Side-chain chemistry at a nanobody interface with ketosteroid isomerase

A surface that mixes exposed backbone with hydrophobic side chains asks two things of a binder: it must replace the hydrogen bonds that water supplies, and it must fit closely against the nonpolar groups. The site considered here, on ketosteroid isomerase from Niastella yeongjuensis, is such a surface, and the binder is a nanobody. All structures and binding outcomes that follow are computed predictions, with no measurement behind them.

The target sequence, possibly one domain of the protein, is: MLKNQALIKLAYVAFNARNIDAILEVMHPEVKWPMAWGGGYANGHDEVRDYWEKQWKELDPHVTPVGFRERENGTLEVEVAQLVKDLAGNILFDGKVFHVYVINDGLLQRMEIEQ

The starting nanobody is: QVQLVESGGGLVQAGDSLRLSCAASGRTNYIWYLGWFRQAPGKERERVASIRLLGDTTDYADSVKGRFTISRDNAKRTLYLQMNTLKPEDTAVYYCAASEFSGVQYWGQGTQVTVSS

Predicted starting complex, target first:
């Protein structure tokens, strides 16, 4: 539990800093990460890198974990305060969502975004 | 919540045209991505066509470029897929999808398109 929370907090700090290499260090090589466009997953480190590099050309997202809960199925639910701006600074989304993680071998392997 | 309802699927002959519609309802003001996806038996779901609303940018899978056209009508909250020159390999269940800026995604129930040779 606490090791997994620390892992996720590290990933969010790195994401907000746009430090892709640091994020990928905590991701499983076979990670499945949901894409905000395309209705599917970025699979593996190369696709995740490509996805975020494209996203950050249009959007300025910021994610803050505000709560953690282990679900009955063993996944880790993170309540996230999320702020998404365009590159001009206009707010496009400001609200809460849930990130639900599957963690294997001490690495983030899969995430789902829920409302 | 956003609800998506597809319509317009059916059985057609190779070379025919078909137009799919996707009606959106509910809270749509955070939607920035709309797309059509398809899944053939025994295959993974694949993106067919999409619109990103910030730049009104469209994108198509290579297999449908020049044959399919994605469009939308904001007043009717409806997404369309015009499918021309249909081929048997276009046979699939077609899904409408929408994504919020938050990354939350919504899917329709799907509509079957069957193209006979």
């Amino acid at each position: 539990m606490l090791k997994n929370q620390a892992l996720i907090k590290l990933a969010y700090v790195a994401f907000n800093a746009r430090n892709i290499d640091a994020i990928l260090e905590v991701m499983h090589p076979e990670v499945k990460w949901p894409m905000a466009w395309g209705g599917g997953y970025a699979n593996g480190h190369d696709e995740v890198r490509d996805y975020w590099e494209k996203q950050w050309k249009e959007l300025d997202p910021h994610v803050t974990p505000v709560g953690f809960r282990e679900r009955e199925n063993g996944t880790l639910e993170v309540e996230v305060a999320q702020l998404v701006k365009d590159l001009a600074g206009n707010i496009l989304f400001d609200g809460k969502v849930f990130h639900v993680y599957v963690i294997n071998d001490g690495l983030l392997q899969r995430m789902e975004i829920e409302q | 919540q956003v609800q998506l309802v597809e319509s317009g699927g059916g059985l057609v002959q190779a070379g025919d045209s078909l137009r799919l519609s996707c009606a959106a309802s509910g809270r749509t003001n955070y939607i920035w991505y709309l797309g059509w996806f398809r899944q053939a038996p025994g295959k993974e779901r694949e993106r067919v066509a999409s619109i990103r609303l910030l730049g009104d940018t469209t994108d198509y899978a290579d297999s449908v470029k020049g044959r399919f056209t994605i469009s939308r009508d904001n007043a009717k909250r409806t997404l369309y897929l015009q499918m021309n020159t249909l081929k048997p390999e276009d046979t699939a269940v077609y899904y409408c999808a929408a994504s919020e800026f938050s990354g939350v995604q919504y899917w329709g129930q799907g509509t079957q398109v069957t193209v006979s040779s």

Numbering runs sequentially along each chain and follows no antibody scheme. The site includes a target loop from M35 to G39, a hydrophobic patch formed by L59, V84, L92 and F93, and the polar residues E58, Q82 and Q115. Each candidate carries one or two swaps in the binder and is compared with the template, the best design so far, which is initially the starting nanobody.

The first candidate carries G55R in CDR2, and it is predicted to perform worse than the template. The glycine has no steady contact with the target, yet with arginine the complex cannot be placed with confidence. Lost contacts do not explain this; the loop may depend on the backbone freedom of glycine.

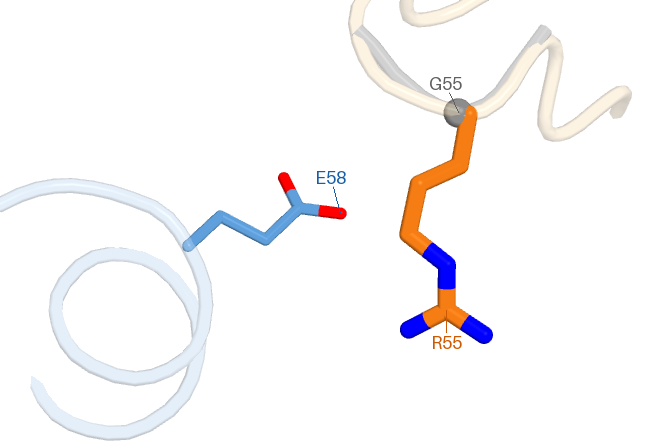
The G55R swap near target E58, with the old side chain in gray, the new one in orange and the target in blue. Only one of the repeated predictions is pictured each time, with dashes for its possible hydrogen bonds; only those that persist from model to model count as bonds in the text.

Introducing S99R into CDR3 lowers the predicted affinity. The serine hydrogen bonds to the backbone of target A36, whereas the arginine variant has no reliable binding arrangement. A long, charged side chain probably fits poorly where a short hydroxyl-bearing one meets the loop.

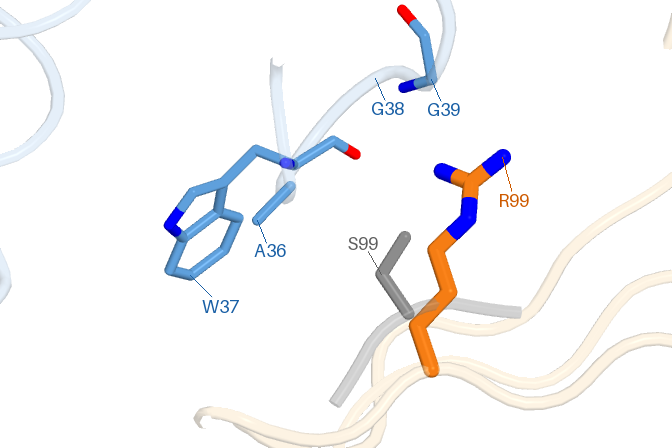
The S99R swap beside target A36, W37, G38 and G39.

With F101L and S102F together in CDR3, the modelled grip is far looser. In the template, F101 rests against target L59, V84 and L92, while S102 touches target F93 and bonds through its backbone to Q82. The variant has no dependable placement, and this pairing cannot show which swap is responsible.

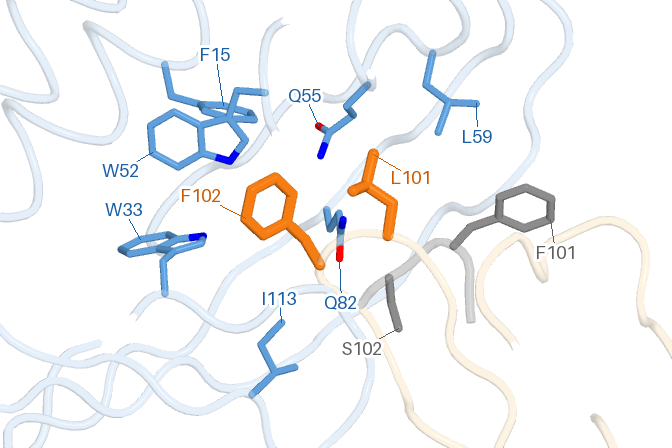
The F101L and S102F swaps, with target residues including L59, Q82 and I113.

The G103N variant, also in CDR3, is predicted to perform far worse than the template. The glycine only grazes target A36 and I113, but asparagine leaves the binding geometry uncertain. The position may lack room for a side chain, or need a backbone shape that glycine adopts most easily.

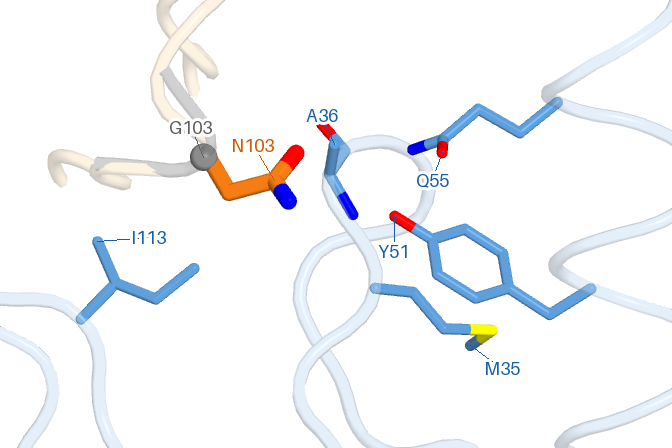
The G103N variant laid onto the template's pose, near target M35, A36 and I113.

Introducing Y30K in CDR1 and Q105Y in CDR3 raises the predicted affinity, and the pair becomes part of the template. The lysine touches target F93, as the tyrosine did. Where Q105 bonded only to the backbone of target M35, Y105 also bonds to that of W37, G38 and G39, and lies against A36, W37 and G39. Binder Q1 gains a hydrogen bond to target Q115, while S102 loses its bond to Q82. Fuller engagement of the loop is a plausible cause, although neither swap is tested alone.

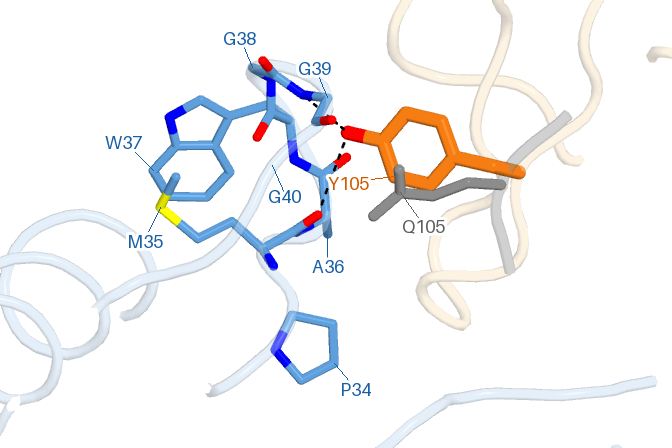
The Q105Y swap along the target stretch from P34 to G40.

With W32M in CDR1, the computed grip is tighter, and this swap is carried forward. The tryptophan contacts target A36, W37 and L59; methionine keeps A36 and W37. Binder Y106 now lies against target Q115, and Q1 loses its bond there. The contacts offer no clear explanation, though a flexible side chain may settle beside target W37 more easily than a rigid double ring.

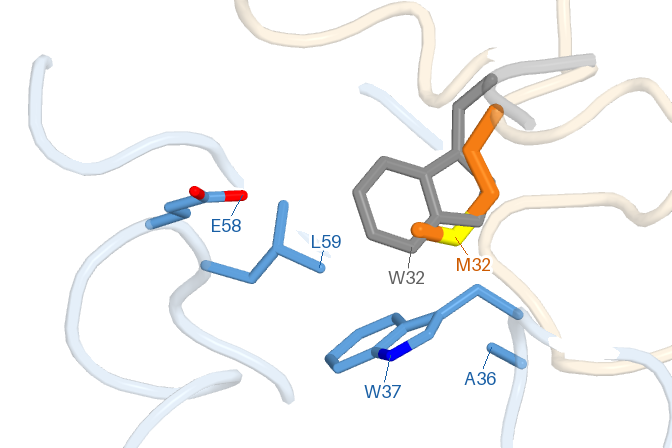
The W32M swap among target A36, W37, E58 and L59.

The candidate combining S99I and Y105F is predicted to perform far worse than the template. Isoleucine touches target A36 without the serine's hydrogen bond, and phenylalanine merely brushes M35 and A36, losing the tyrosine's bonds to the loop. Binder Y33 also loses target G38, and R52 loses target W37. Both swaps remove a hydroxyl, which suggests that the loop needs polar partners, but their effects cannot be separated.

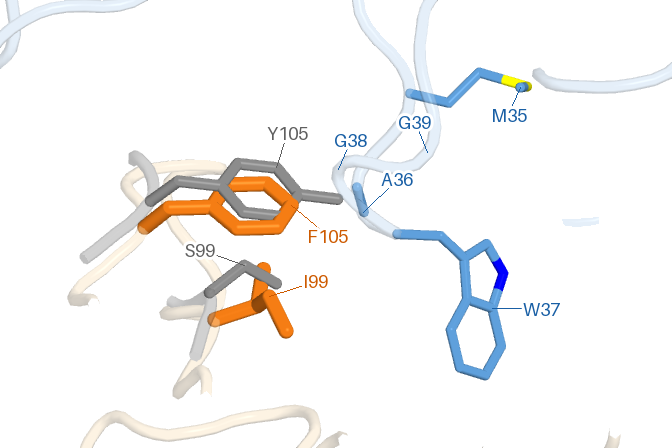
The S99I and Y105F swaps against the target loop from M35 to G39.

Introducing Y33F into CDR1 leaves the predicted affinity about the same, so the template keeps its tyrosine. Phenylalanine still rests on target W37 and G38 but makes no hydrogen bond to the G38 backbone. That bond appears to add little while the ring stays in place.

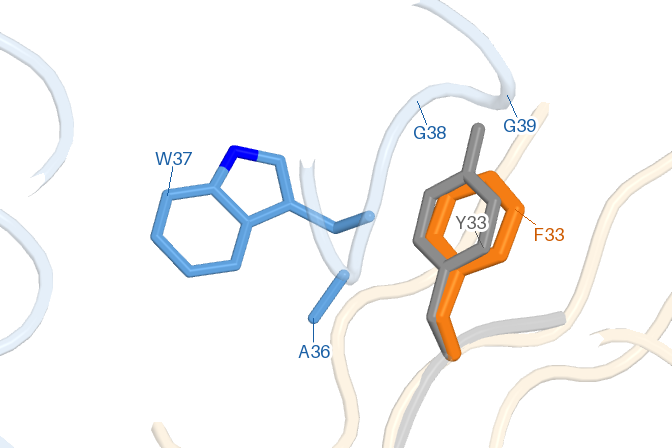
The Y33F swap beside target A36, W37, G38 and G39.

With R52Q in CDR2 and S102Y in CDR3, the modelled grip is far looser. In this template R52 lies against target W37 and S102 against F93; the variant yields no trustworthy complex. Both candidates with an aromatic residue at 102 fare badly, which hints at crowding, but each carries a second swap.

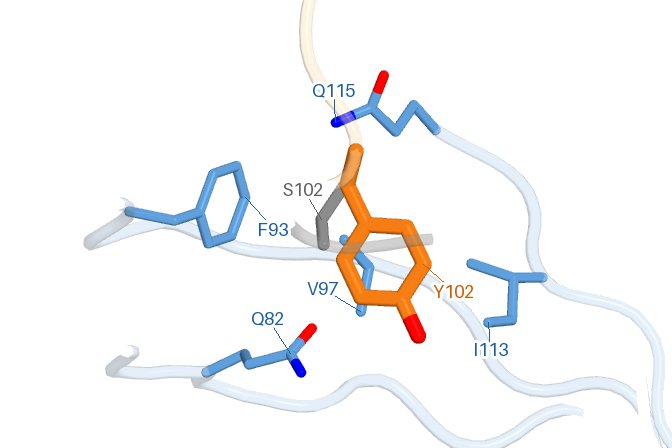
The S102Y swap among target Q82, F93, V97, I113 and Q115.

The E100F variant in CDR3 is predicted to perform worse than the template. The glutamate makes only glancing contact with target F93, and phenylalanine finds no steady partner at all. Neighbouring F101 also loses target V84. The new ring seems to disturb CDR3 without being buried in return.

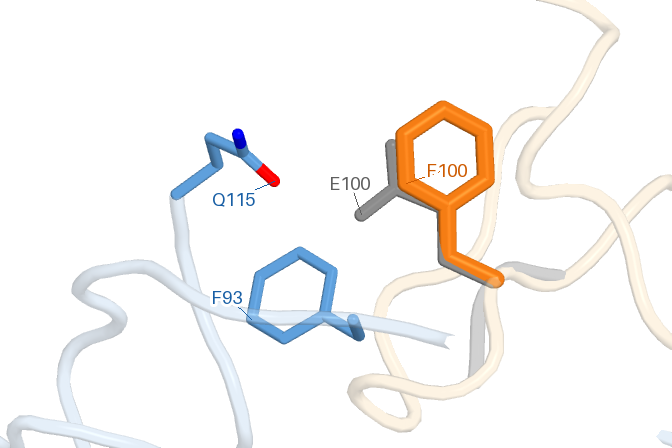
The E100F swap near target F93 and Q115.

Introducing A98L at the base of CDR3 raises the predicted affinity, and the swap joins the template. Neither alanine nor leucine steadily touches the target. Elsewhere, binder N29 meets target F93, M32 reaches L59 and S102 recovers its backbone bond to Q82, while Y106 leaves Q115. The effect is presumably indirect, with the larger side chain supporting the binding loops from within the nanobody.

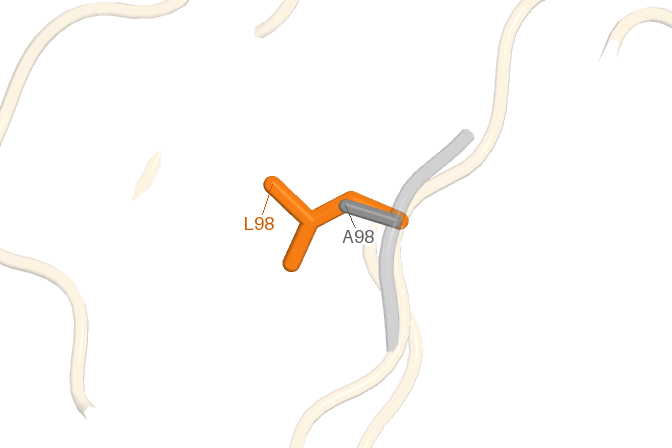
The A98L swap, with no target residue close enough to be drawn.

With S99Q, the computed grip is looser. Glutamine trades the serine's bond to the target A36 backbone for one to W37, and touches both residues. Binder F37 and R47 gain contacts with the loop, but M32 loses target A36, W37 and L59. The longer side chain appears to shift the loop away from M32, consistent with a preference for a small residue at 99.

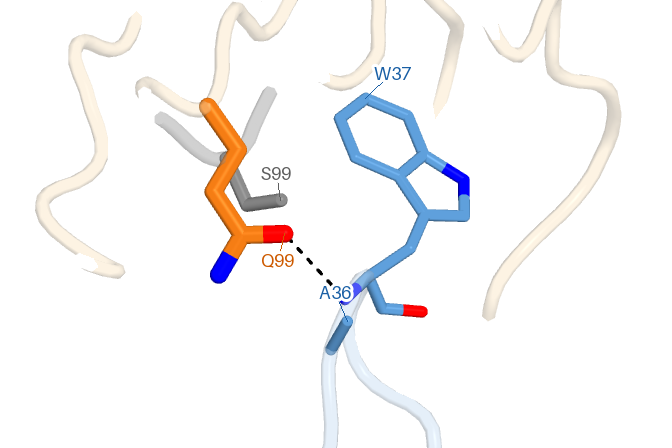
The S99Q swap beside target A36 and W37.

The F101L variant, now without an accompanying swap, is predicted to perform far worse than the template. Leucine touches target L59 and L92 just as phenylalanine does, yet M32 loses L59, S102 loses its bond to Q82, and Y105 loses its bond to A36. Hydrophobicity alone is apparently insufficient, and the broad ring may seat CDR3 so that its neighbours can engage.

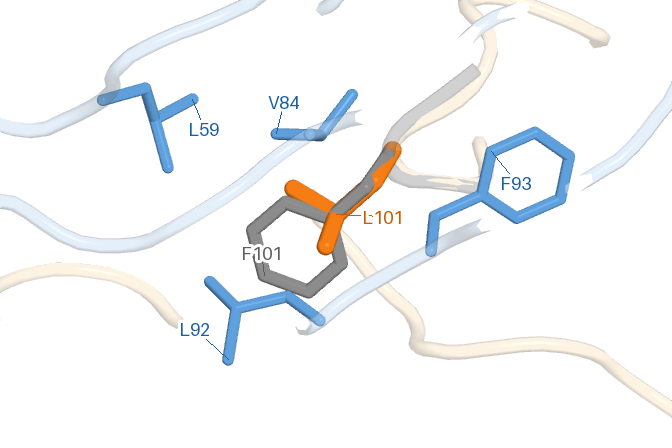
The F101L swap against target L59, V84, L92 and F93.

Introducing Y105E leaves the predicted affinity essentially unchanged, and the tyrosine is retained. Glutamate contacts target A36 and W37 and bonds to the backbone of W37, G38 and G39, giving up the bonds to M35 and A36. Binder F37, S50 and A97 now meet target W37, while M32 loses its target contacts. A carboxylate is a good acceptor for backbone NH groups, which may explain how it stands in for tyrosine.

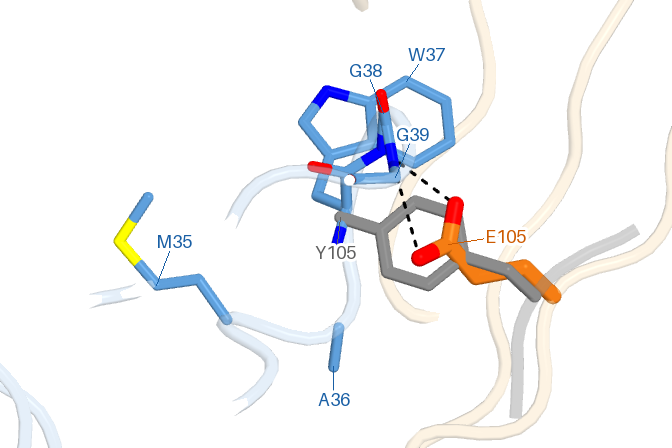
The Y105E swap along the target loop from M35 to G39.

With Y105N, the modelled grip is looser. Asparagine touches target A36 and W37, but of the tyrosine's backbone bonds it keeps only the one to W37. Binder Y33 also loses target G38, and M32 loses L59. Although polar, asparagine may be too short to engage the loop as widely as tyrosine or glutamate.

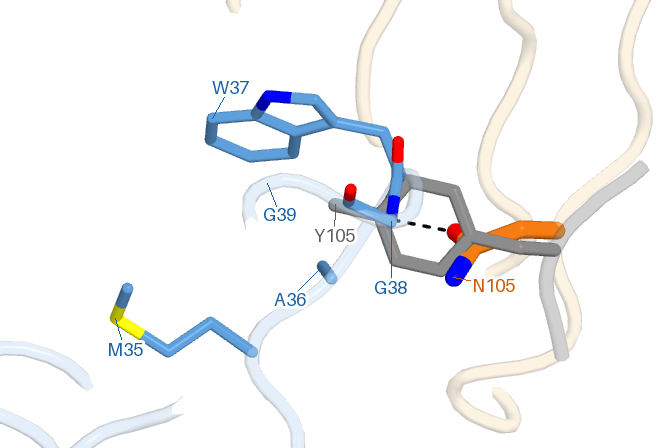
The Y105N swap beside target M35, A36, W37, G38 and G39.

The candidate combining N29R in CDR1 with F101Q is predicted to perform far worse than the template. N29 ordinarily touches target F93, and F101 covers L59 and L92, but the variant cannot be positioned reliably. A polar amide on that hydrophobic patch is a likely liability, given the result with leucine, though the arginine may also contribute.

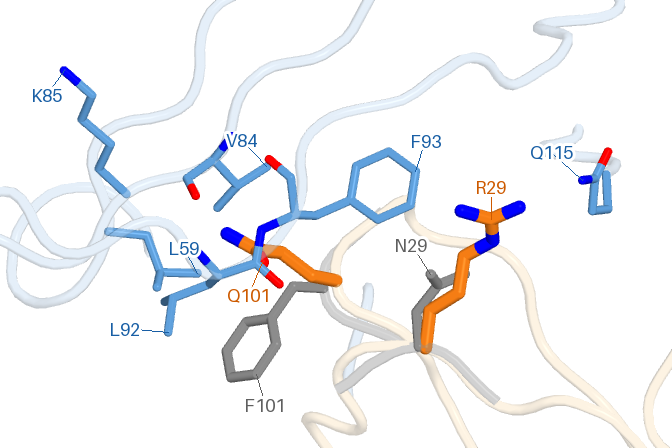
The N29R and F101Q variant laid onto the template's pose, near target L59, V84, L92 and F93.

Introducing R52V sharply lowers the predicted affinity. The arginine lies along target W37 and forms a salt bridge with E58, whereas valine scarcely reaches W37 and cannot pair with the acid. Binder Y105 also loses its packing against target W37, and W107 loses G39. Either the missing charge or the shorter reach could account for this.

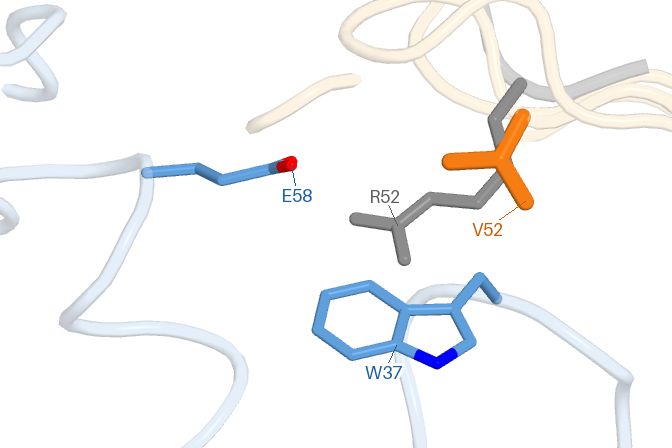
The R52V swap near target W37 and E58.

With Y33I, the computed grip is far looser. Isoleucine only skims target A36 and W37, without the tyrosine's hold on W37 and G38. Binder M32 loses target L59, S99 its bond to A36, and Y105 its bond to M35. Since phenylalanine is tolerated here, the flat aromatic ring is probably what supports the loop.

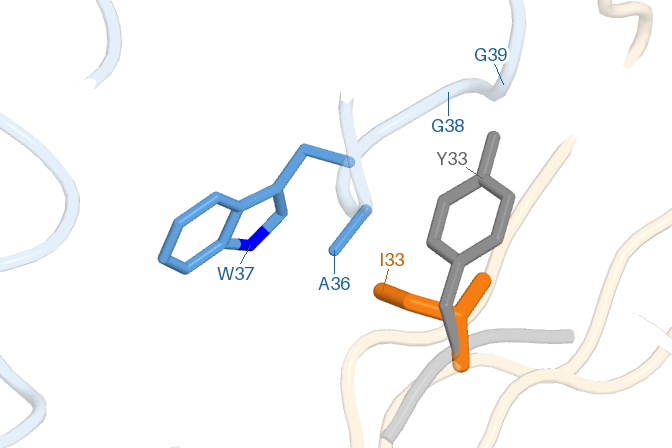
The Y33I swap beside target A36, W37, G38 and G39.

The R52L variant is predicted to perform on par with the template, which keeps its arginine. Leucine gives up the salt bridge with target E58 but still rests on W37, while M32 loses L59. Set beside valine, this suggests that reaching the tryptophan matters more than pairing the charge.

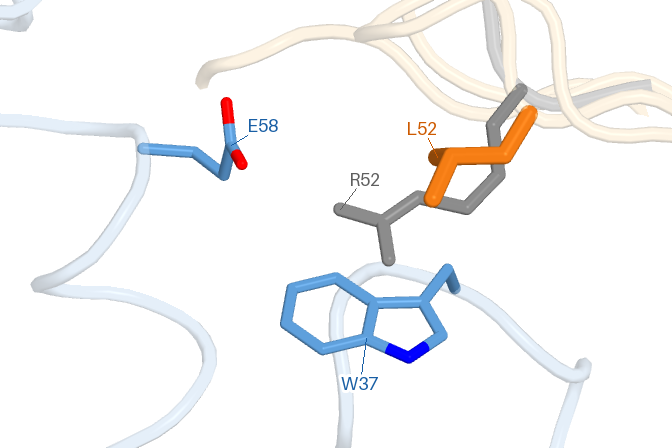
The R52L swap near target W37 and E58.

The best design overall carries Y30K, W32M, A98L and Q105Y. It is predicted to bind far better than the starting nanobody, and its interface is modelled with confidence.

Its sequence is: QVQLVESGGGLVQAGDSLRLSCAASGRTNKIMYLGWFRQAPGKERERVASIRLLGDTTDYADSVKGRFTISRDNAKRTLYLQMNTLKPEDTAVYYCALSEFSGVYYWGQGTQVTVSS

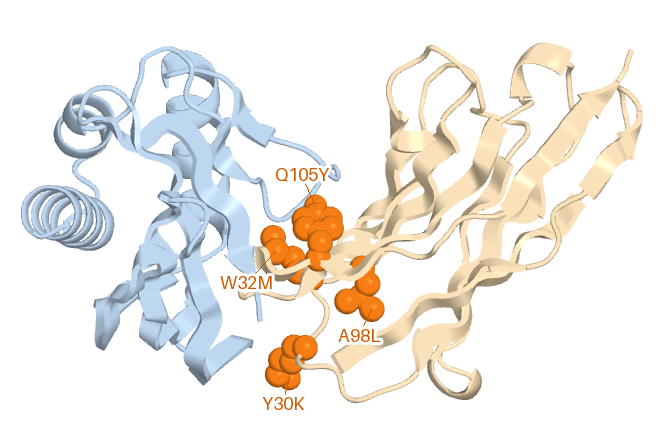
The final complex, with the target in pale blue, the binder in pale orange and the side chains that differ from the start as orange spheres.

The predictions favor a binder that surrounds the target loop from M35 to G39, hydrogen bonding to its backbone while covering W37. Binder position 105 is best served by a polar side chain with reach, such as tyrosine or glutamate, and position 99 by the small serine. Position 33 needs an aromatic ring, with the hydroxyl optional. Position 52 needs enough length to lie against target W37, which arginine and leucine both supply, and the salt bridge to E58 appears dispensable. Methionine is preferred to tryptophan at 32.

On the hydrophobic patch, the predictions favor phenylalanine at binder position 101 against target L59 and L92, with leucine at 98 apparently helping from outside the interface. They argue against replacing the binder's glycines at 55 and 103, lengthening the side chain at 99, or placing a ring at 100 and, less certainly, at 102. Leucine at 101, asparagine at 105, isoleucine at 33 and valine at 52 are also disfavored, as each is modelled to weaken neighbouring contacts that hold the target.